Antibody Fv design against an Enterococcus DUF6980 domain-containing protein

A tyrosine at the start of a short strand, just beyond a glycine-rich loop, was the most distinctive residue of the site, offering both an aromatic ring and accessible backbone. The target was a DUF6980 domain-containing protein from Enterococcus, possibly a single domain of it, and the binder was an antibody Fv. All structures here were computed, and every gain, loss or tie in binding was an estimate from those models, not a measurement.

Target sequence: MTDKYCCIQFEKFVTNSKNEFINTNKLIYHDERFDEYGIIIHDGGQSYITITHCPWTGEKLPESKKDQWFDELEKLGFEDPISEYEEIPEEYKSAKWMKSKNK

Starting Fv: VH: QVQLVQSGAEVKKPGSSVKVSCKASGGTFSNLAFSWVRQAPGQGLEWMGGIILVFNIINYAQKFQGRVTITADESTSTAYMELSSLRSEDTAVYYCARLYIGRKTYLLDVWGKGTTVTVSS VL: QSVLTQPPSVSAAPGQKVTISCSGSSSNIGSNKVSWYQQLPGTAPKLLIYDNNKRPSGIPDRFSGSKSGTSATLGITGLQTGDEADYYCGTHDPRRSLTLVFGGGTKLTVL

This is the structural model for those sequences.
Amino acid sequence: MTDKYCCIQFEKFVTNSKNEFINTNKLIYHDERFDEYGIIIHDGGQSYITITHCPWTGEKLPESKKDQWFDELEKLGFEDPISEYEEIPEEYKSAKWMKSKNK
Amino acid sequence: QVQLVQSGAEVKKPGSSVKVSCKASGGTFSNLAFSWVRQAPGQGLEWMGGIILVFNIINYAQKFQGRVTITADESTSTAYMELSSLRSEDTAVYYCARLYIGRKTYLLDVWGKGTTVTVSS
Amino acid sequence: QSVLTQPPSVSAAPGQKVTISCSGSSSNIGSNKVSWYQQLPGTAPKLLIYDNNKRPSGIPDRFSGSKSGTSATLGITGLQTGDEADYYCGTHDPRRSLTLVFGGGTKLTVL
Repeated sequence: MTDKYCCIQFEKFVTNSKNEFINTNKLIYHDERFDEYGIIIHDGGQSYITITHCPWTGEKLPESKKDQWFDELEKLGFEDPISEYEEIPEEYKSAKWMKSKNK
Repeated sequence: QVQLVQSGAEVKKPGSSVKVSCKASGGTFSNLAFSWVRQAPGQGLEWMGGIILVFNIINYAQKFQGRVTITADESTSTAYMELSSLRSEDTAVYYCARLYIGRKTYLLDVWGKGTTVTVSS
Repeated sequence: QSVLTQPPSVSAAPGQKVTISCSGSSSNIGSNKVSWYQQLPGTAPKLLIYDNNKRPSGIPDRFSGSKSGTSATLGITGLQTGDEADYYCGTHDPRRSLTLVFGGGTKLTVL
């Protein structure tokens, strides 16, 4: 177990940086904004297949918060938050919006 | 309103490459997302890949992996799709379209008029 | 082979009603919202229905959509000769992030 992830193997292969998608030694993408995990498809871009469990331990990963992100921004008046990205609250541009929810 | 203007028709030989442009107007370019979709004569729509500029995400359809490159140039408000190692089966109309992303929703709400690419010897 | 299955063609007389089906799976249509596209002869497709059953501005209410389980349906009433077009369903493909899939298309003939 590590201080952030379920096991040393998961931590070894995970990246939260899109720049690392070309690195074939990185296998898992963690989108910290949505707390979403996926298996990287090394296709020259940033494609991944969403996963719900750790491939090594079988432990359940946190559920993606992407739907909640859209729901909260709609309630704040942002019906198209991608096209309005500069105007959304700054905490929604990182993991910060979720941290208050988790506590 | 977002509008998309594509580059003109191209005639190419097998083995060459084609790069299609898609100039966007309306909205803030860096907040746009795009998909590329092709349609061979008499055939249906085929998703090729896309780009989300604000997230810096590029995705490719598995069928085109290794042959397609999607890019964008913010200074000219233009998205590009390049397809390499062309074959006669790549003869098609190539569309760019604005990708709208919402809750469980991915769709193409604004379309360019298409760019005809003909691959023949 | 399309991930989403549509009938290759449908036909009906002017003024009548037609439906076009789109069959998928629990992972695509079952879990994601469906869109429909109209492609008139010689033109680019345009968005006809979004979020399963909503119409963009300018689309008349004789076009309708619904979704049940892993299937979606486009309905067209009061058929006009100008409705003669190809119709495509589309949705997210959960196997890859941000990926779209389309049905094979349905040619509507108005006789």

Residues are numbered sequentially along each chain, without an antibody numbering scheme. Binder residues are marked VH or VL.

In the starting model, CDR-L3 met that tyrosine, target Tyr48, through VL Ser97. CDR-H2 ran along target Gln46 and Ser47 and placed VH Phe55 against target Arg33, Ile82 and Tyr85. CDR-H3 reached a helix bearing target Asp67, Phe70 and Asp71, while VH Asn31 in CDR-H1 hydrogen-bonded to target Ser83 and Glu86. Each step was compared with the parent sequence, meaning the best design up to that point.

Step 1. With VH Tyr100 changed to Phe, VH Arg103 to Lys and VL Arg96 to Tyr, the Fv was predicted to bind better. VH Phe100 rested on target Asp80 as the tyrosine had, so that contact did not need the hydroxyl. VH Lys103, like the arginine, lay against target Asp67, Phe70 and Asp71 and formed a salt bridge with Asp71. Both side chains suit such a surface, with a hydrocarbon stem for the ring and a positive tip for the acids. VL Arg96 had touched target Ile41, whereas the tyrosine found no stable partner. These contacts did not explain the gain, and no single change could be credited. All three entered the parent sequence.

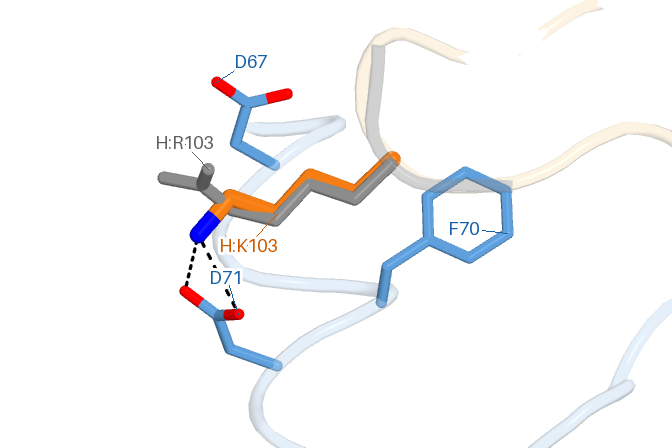
VH Arg103 to Lys beside target Asp67, Phe70 and Asp71, with the old side chain in gray, the new one in orange and target residues in blue. Dashes in these pictures mark polar contacts in a single prediction; the discussion ignores those that don't recur across predictions.

Step 2. VH Ile58 to Pro, together with VL Arg95 to Gly, gave a variant predicted to bind much worse. It could not be placed reliably on the target. In the parent sequence, the backbone of VH Ile58 hydrogen-bonded to target Gln46, and VL Arg95 only grazed target Ile49. Proline lacks an amide hydrogen and restricts the main chain, so it may have broken the pairing with Gln46, though glycine could also have loosened CDR-L3. Neither change was kept.

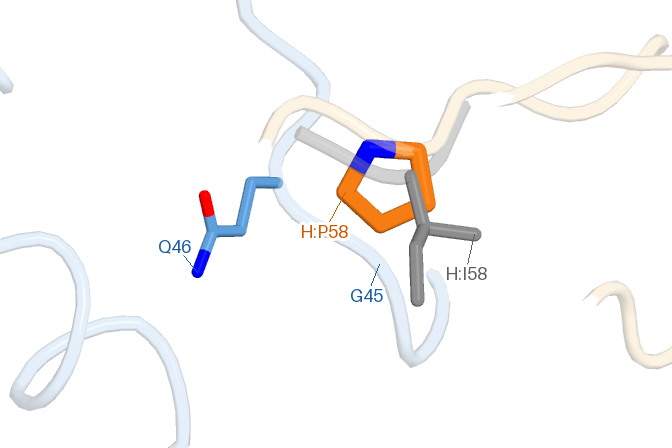
VH Ile58 to Pro, shown with target Gly45 and Gln46.

Step 3. Changing VH Phe55 to Tyr alone was predicted to make binding worse. The phenylalanine sat against target Arg33, Ile82 and Tyr85. The tyrosine kept those neighbors and added a hydrogen bond to Arg33. A hydroxyl gives up water when it enters a partly enclosed site, and the new bond may not have repaid that cost. The parent sequence retained Phe.

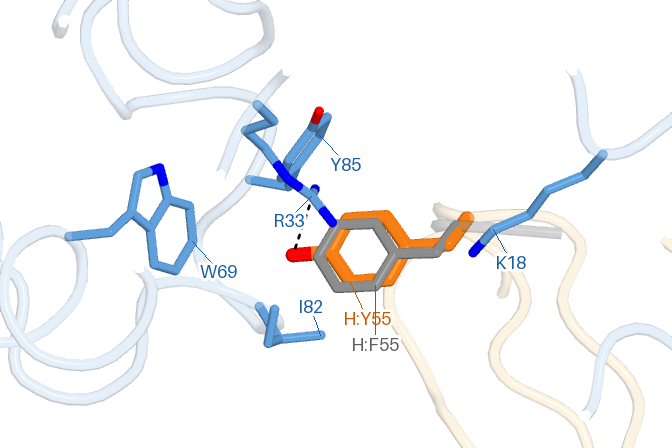
VH Phe55 to Tyr among target Lys18, Arg33, Trp69, Ile82 and Tyr85.

Step 4. VH Asn56 to Ser, VH Phe100 to Pro and VH Gly102 to Asp were combined, and the result was predicted to bind far worse. No trustworthy complex emerged. Previously, VH Asn56 had brushed target Lys18 and Gln46, VH Phe100 had covered target Asp80, and VH Gly102 had just reached target Phe70. Proline and the loss of glycine could each have reshaped CDR-H3, and the aspartate brought negative charge toward an acidic helix. The causes could not be separated, and the set was dropped.

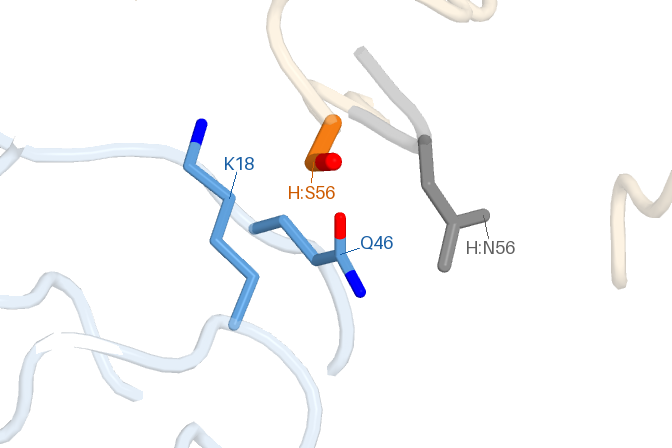
VH Asn56 to Ser near target Lys18 and Gln46.

Step 5. A variant carrying VH Ile58 to Tyr, VH Lys103 to Asn and VL Ser97 to Ile was predicted to bind much worse. Its position on the target was uncertain. Asparagine, short and neutral, could not reproduce the salt bridge from VH Lys103 to target Asp71. The other changes added bulk where VH Ile58 paired with target Gln46 and where VL Ser97, in this model of the parent sequence, lightly touched target Ile41 and Ser47 to Ile49. Any of them might have done the damage, and none went forward.

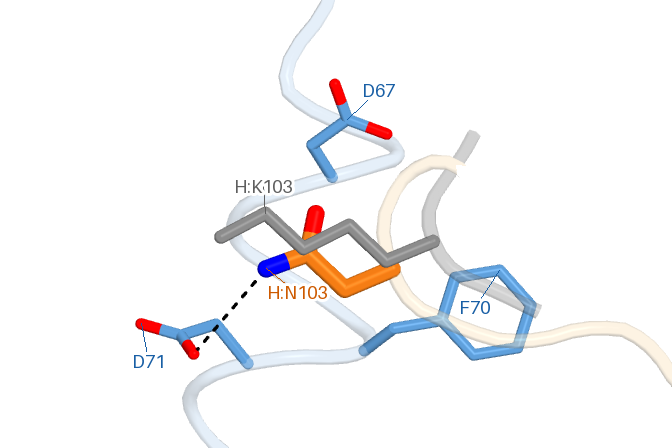
VH Lys103 to Asn facing target Asp67, Phe70 and Asp71.

Step 6. After VH Ile57 to Pro, VH Ile101 to Pro and VL Arg95 to Leu, predicted binding was far worse. The modelling did not settle on a dependable arrangement. VH Ile57 had packed against target Lys18 and Gln46. The other contacts had been faint, from VH Ile101 to target Phe70 and Ile82 and from VL Arg95 to target Ile49. Prolines in both CDR-H2 and CDR-H3 plausibly distorted the loops, although the leucine could not be cleared. The parent sequence stood.

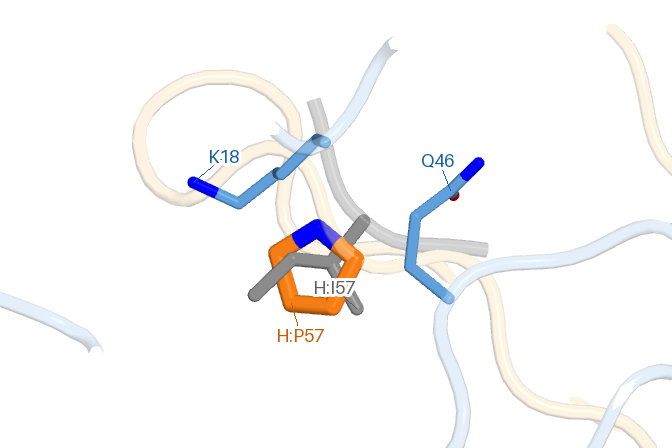
VH Ile57 to Pro with target Lys18 and Gln46, the variant laid onto the earlier design's pose.

Step 7. Replacing VH Val54 with Glu, VH Ile58 with Thr and VH Lys103 with Arg left the Fv predicted to bind much worse. There was no reliable pose from which to read new contacts. Arginine at VH 103 had bridged to target Asp71 in the starting design, making it the least likely cause. Glutamate put a charge where valine had lain against target Tyr85, near acidic Glu86, and threonine may have unsettled the segment paired with target Gln46. The variant was set aside.

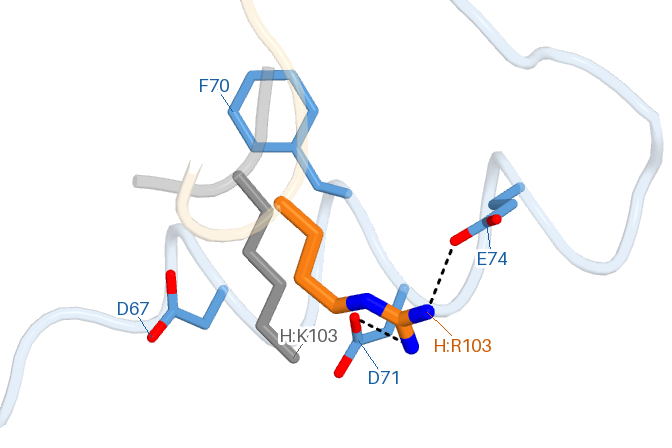
VH Lys103 to Arg alongside target Asp67, Phe70, Asp71 and Glu74.

Step 8. VH Ser30 to Arg, VH Ile58 to Leu and VH Ile101 to Thr together were predicted to bind worse. Locally, each looked useful. VH Arg30 formed a salt bridge with target Glu86, which serine had scarcely reached. VH Leu58 kept the backbone bonds to target Gln46 and added contact with Gly45, and VH Thr101 settled against target Ile82. Elsewhere, VH Val54 gained target Ile82, and VH Phe55 exchanged target Tyr85 for Phe34 and Trp69. VH Ile57 lost target Lys18, and VH Lys103 lost target Phe70. This rearrangement may have cost more than the new contacts supplied. The changes were not retained.

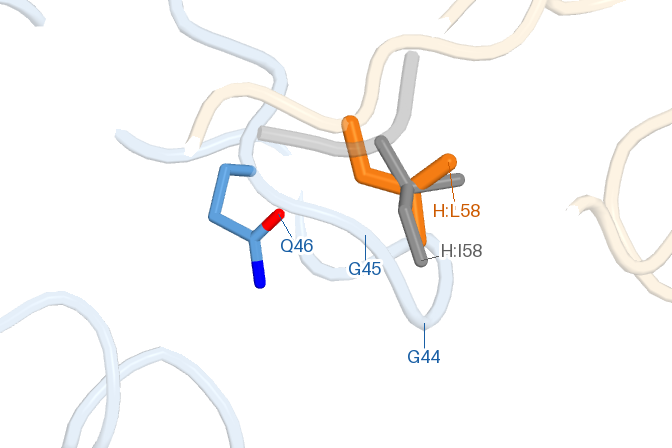
VH Ile58 to Leu next to target Gly44, Gly45 and Gln46.

Step 9. The combination of VH Val54 to Glu, VH Ile57 to Thr and VH Lys104 to Phe was predicted to bind far worse. The Fv had no well-defined placement. The changes made the side chains facing target Tyr85, Lys18 and Gln46 more polar and removed the charge with which VH Lys104 paired with target Asp67. Glutamate at VH 54 had now appeared in both this variant and step 7, which cast suspicion on it without isolating it. The parent sequence was unchanged.

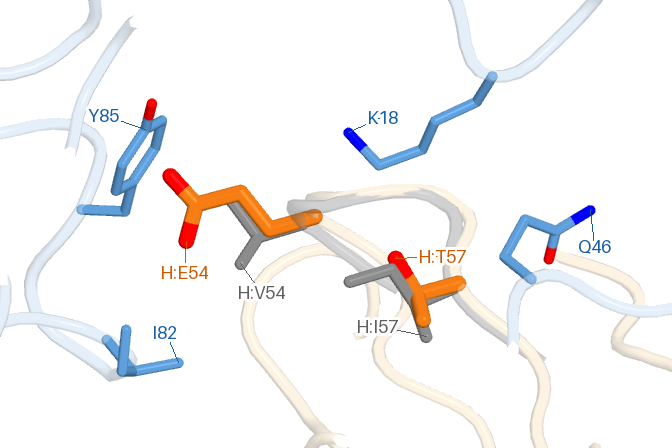
VH Ile57 to Thr and VH Val54 to Glu with target Lys18, Gln46, Ile82 and Tyr85, the variant laid onto the earlier design's pose.

Step 10. With VH Ser30 changed to Asn, the Fv was predicted to bind about as well as before. Serine had only skimmed target Glu86, and asparagine made no lasting contact. The position appeared to be at the rim of the interface, where exchanging small polar residues mattered little. Serine stayed.

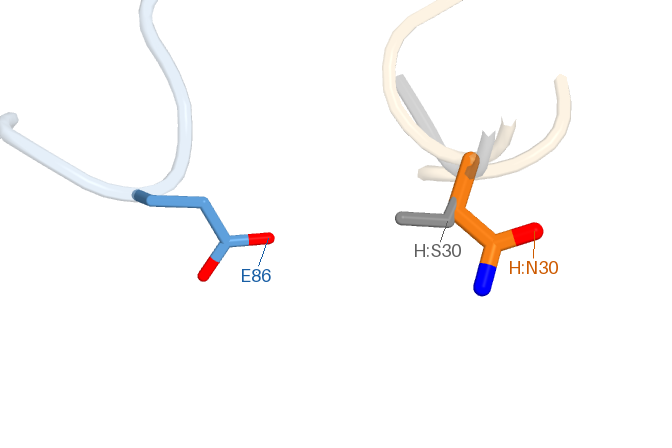
VH Ser30 to Asn near target Glu86.

Step 11. The single change VH Ile57 to Leu was predicted to bind better. Isoleucine had touched target Lys18 and Gln46, while leucine packed only on Lys18. Nearby, VH Val54 picked up target Ile82 and VH Phe55 lost target Tyr85. Leucine branches farther from the backbone and may have fitted the hydrocarbon stem of the lysine more comfortably, though the contacts alone showed no clear advantage. This variant became the parent sequence.

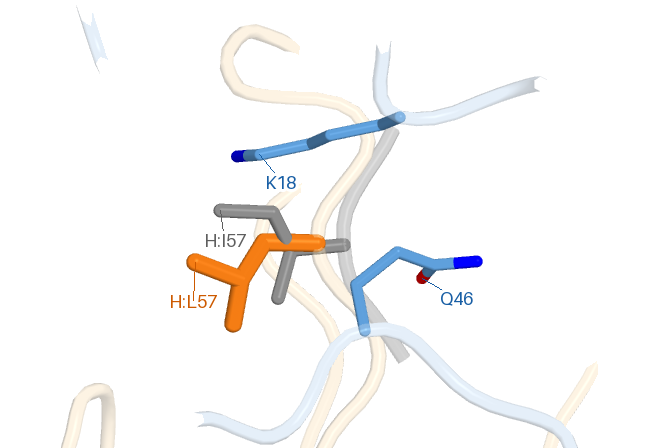
VH Ile57 to Leu beside target Lys18 and Gln46.

Step 12. When VH Leu57 went to Phe and VL Ser97 to Asn, the variant was predicted to bind worse. The phenylalanine left target Lys18 for Gln46 and Tyr48. VL Ser97 had packed on target Tyr48 and bonded to its backbone through both main chain and hydroxyl. Asparagine instead touched target Ile41 and hydrogen-bonded to Ser47. The backbone bonds from VL Pro94 and Arg95 to target Thr50 also disappeared, suggesting that CDR-L3 had slipped off the strand. The pair was rejected.

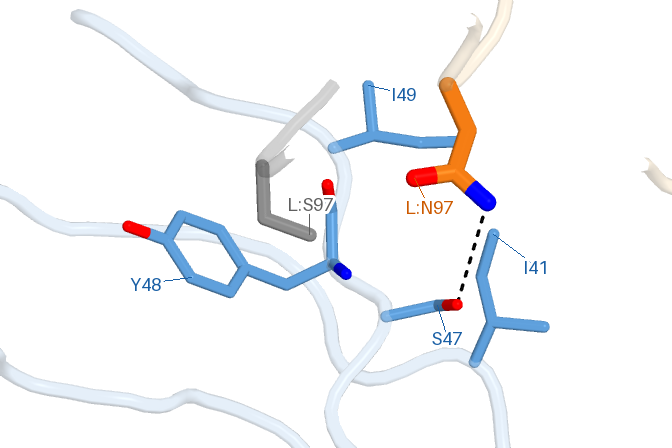
VL Ser97 to Asn with target Ile41, Ser47, Tyr48 and Ile49, the old binder laid onto the new pose.

Step 13. Pairing VH Leu57 to Phe with VL Pro94 to Asp produced an Fv predicted to bind better. Here the ring kept target Lys18 while also reaching Gln46 and Tyr48, a span suited to a broad, flat side chain. VL Asp94 made a backbone hydrogen bond to target Thr50, as proline had. VH Phe55 regained target Tyr85, and VH Val54 released target Ile82. The contrast with step 12 pointed to VL Asn97 as the likely liability there, but the present gain could not be divided between the phenylalanine and the aspartate. Both joined the parent sequence.

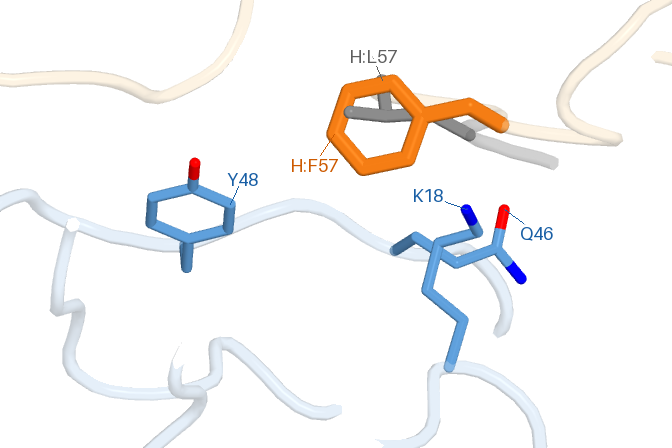
VH Leu57 to Phe against target Lys18, Gln46 and Tyr48.

Step 14. VH Val54 to Met left predicted binding essentially unchanged. Methionine preserved the packing on target Tyr85 and extended to Glu86. There seemed to be room for a longer nonpolar side chain, but little reward for laying it beside a carboxylate. Valine was retained.

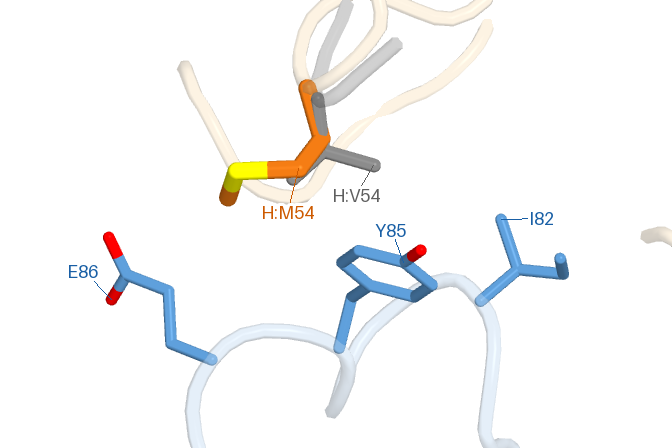
VH Val54 to Met near target Ile82, Tyr85 and Glu86.

Step 15. On changing VH Asn59 to Leu, the Fv was predicted to bind worse. Asparagine had sat against target Ser47 and, in the starting model, hydrogen-bonded to it. Leucine made only glancing contact with Gln46 and Ser47, and VH Phe57 shifted from target Tyr48 to Tyr29. A nonpolar branch probably suited this polar loop poorly and disturbed the neighboring ring. The change was discarded.

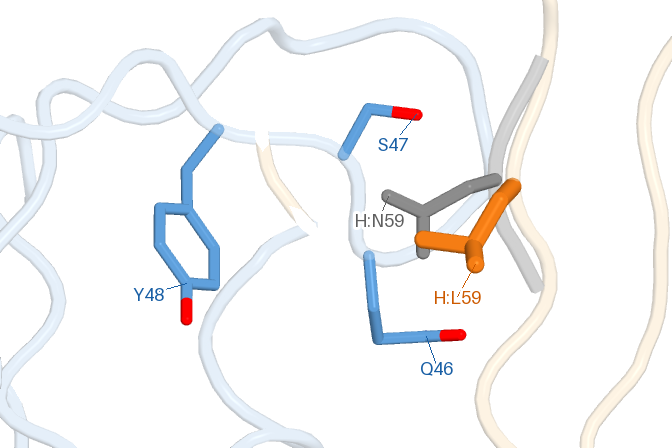
VH Asn59 to Leu beside target Gln46, Ser47 and Tyr48.

Step 16. A variant with VH Asn59 changed to Lys was predicted to bind much worse. Lysine still packed on target Ser47, and VH Asn31 even gained a hydrogen bond to target Glu86, so the contacts did not account for the loss. Taken with the leucine result, it suggested a preference for a compact, neutral, polar residue. Asparagine remained.

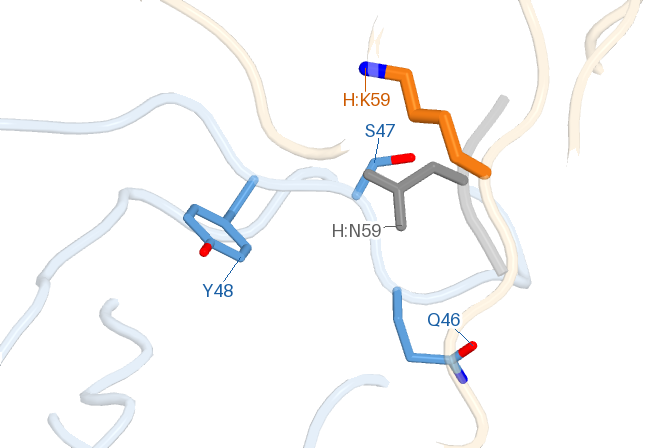
VH Asn59 to Lys beside target Gln46, Ser47 and Tyr48.

Step 17. VL Ser97 to Thr was predicted to bind far worse. Threonine maintained the main-chain pairing and packing with target Tyr48, but the serine's side-chain hydrogen bond to the Tyr48 backbone was gone. The added methyl may have turned the hydroxyl away from its partner. Asparagine had also lost this bond, consistent with a tight requirement for serine. The parent sequence was kept.

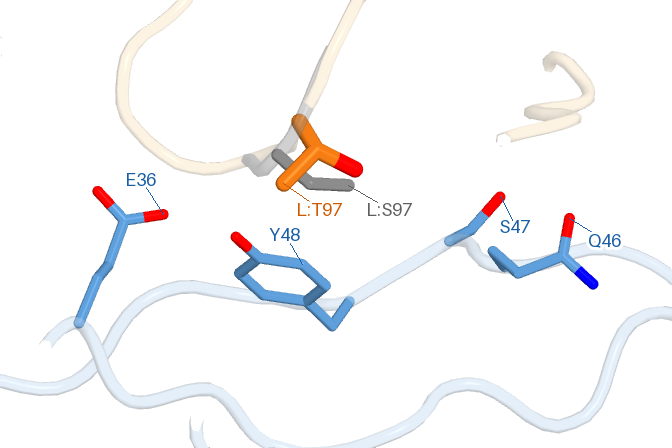
VL Ser97 to Thr with target Glu36, Gln46, Ser47 and Tyr48.

The best design overall was the one from step 13. Relative to the start, it carried VH Ile57 to Phe, VH Tyr100 to Phe, VH Arg103 to Lys, VL Pro94 to Asp and VL Arg96 to Tyr. It was predicted to bind far better than the starting Fv, with a confidently modelled interface in which VL Tyr96 now rested on target Ile49.

Final Fv: VH: QVQLVQSGAEVKKPGSSVKVSCKASGGTFSNLAFSWVRQAPGQGLEWMGGIILVFNFINYAQKFQGRVTITADESTSTAYMELSSLRSEDTAVYYCARLFIGKKTYLLDVWGKGTTVTVSS VL: QSVLTQPPSVSAAPGQKVTISCSGSSSNIGSNKVSWYQQLPGTAPKLLIYDNNKRPSGIPDRFSGSKSGTSATLGITGLQTGDEADYYCGTHDDRYSLTLVFGGGTKLTVL

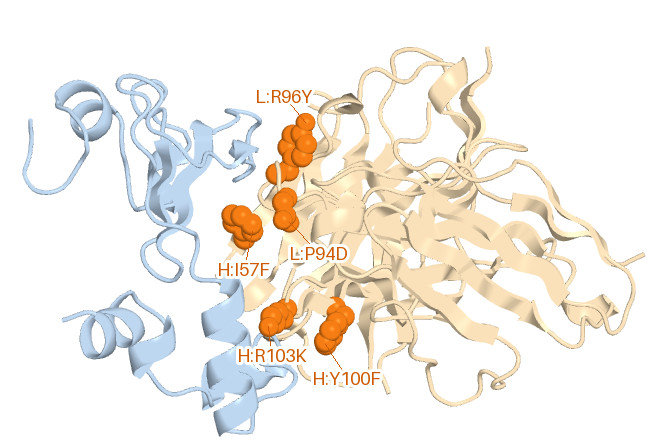
The whole final complex, with the target in pale blue, the binder in pale orange and the side chains that differ from the start as orange spheres.

The predictions favored a binder that paired its backbone with the target stretch from Gln46 to Thr50, using VH 58 at one end and VL 94, 95 and 97 along the strand. Side chains here needed to be compact and polar at two positions: serine at VL 97 for the backbone of target Tyr48, and asparagine at VH 59 against target Ser47. Beside this stretch, they favored nonpolar packing, with Phe at VH 55 against target Arg33, Ile82 and Tyr85, Leu or Phe at VH 57 against target Lys18, and Val or Met at VH 54 on target Tyr85. The best design also kept long, positive side chains at VH 103 and 104 for target Asp71 and Asp67, although their charge was never removed in isolation.

The clearest things to avoid were Tyr at VH 55, Leu or Lys at VH 59 and Thr at VL 97. Prolines introduced into CDR-H2 or CDR-H3, Glu at VH 54 and Asn at VL 97 were disfavored only in combination with other changes. An added hydrogen bond or salt bridge was not in itself enough to improve predicted binding.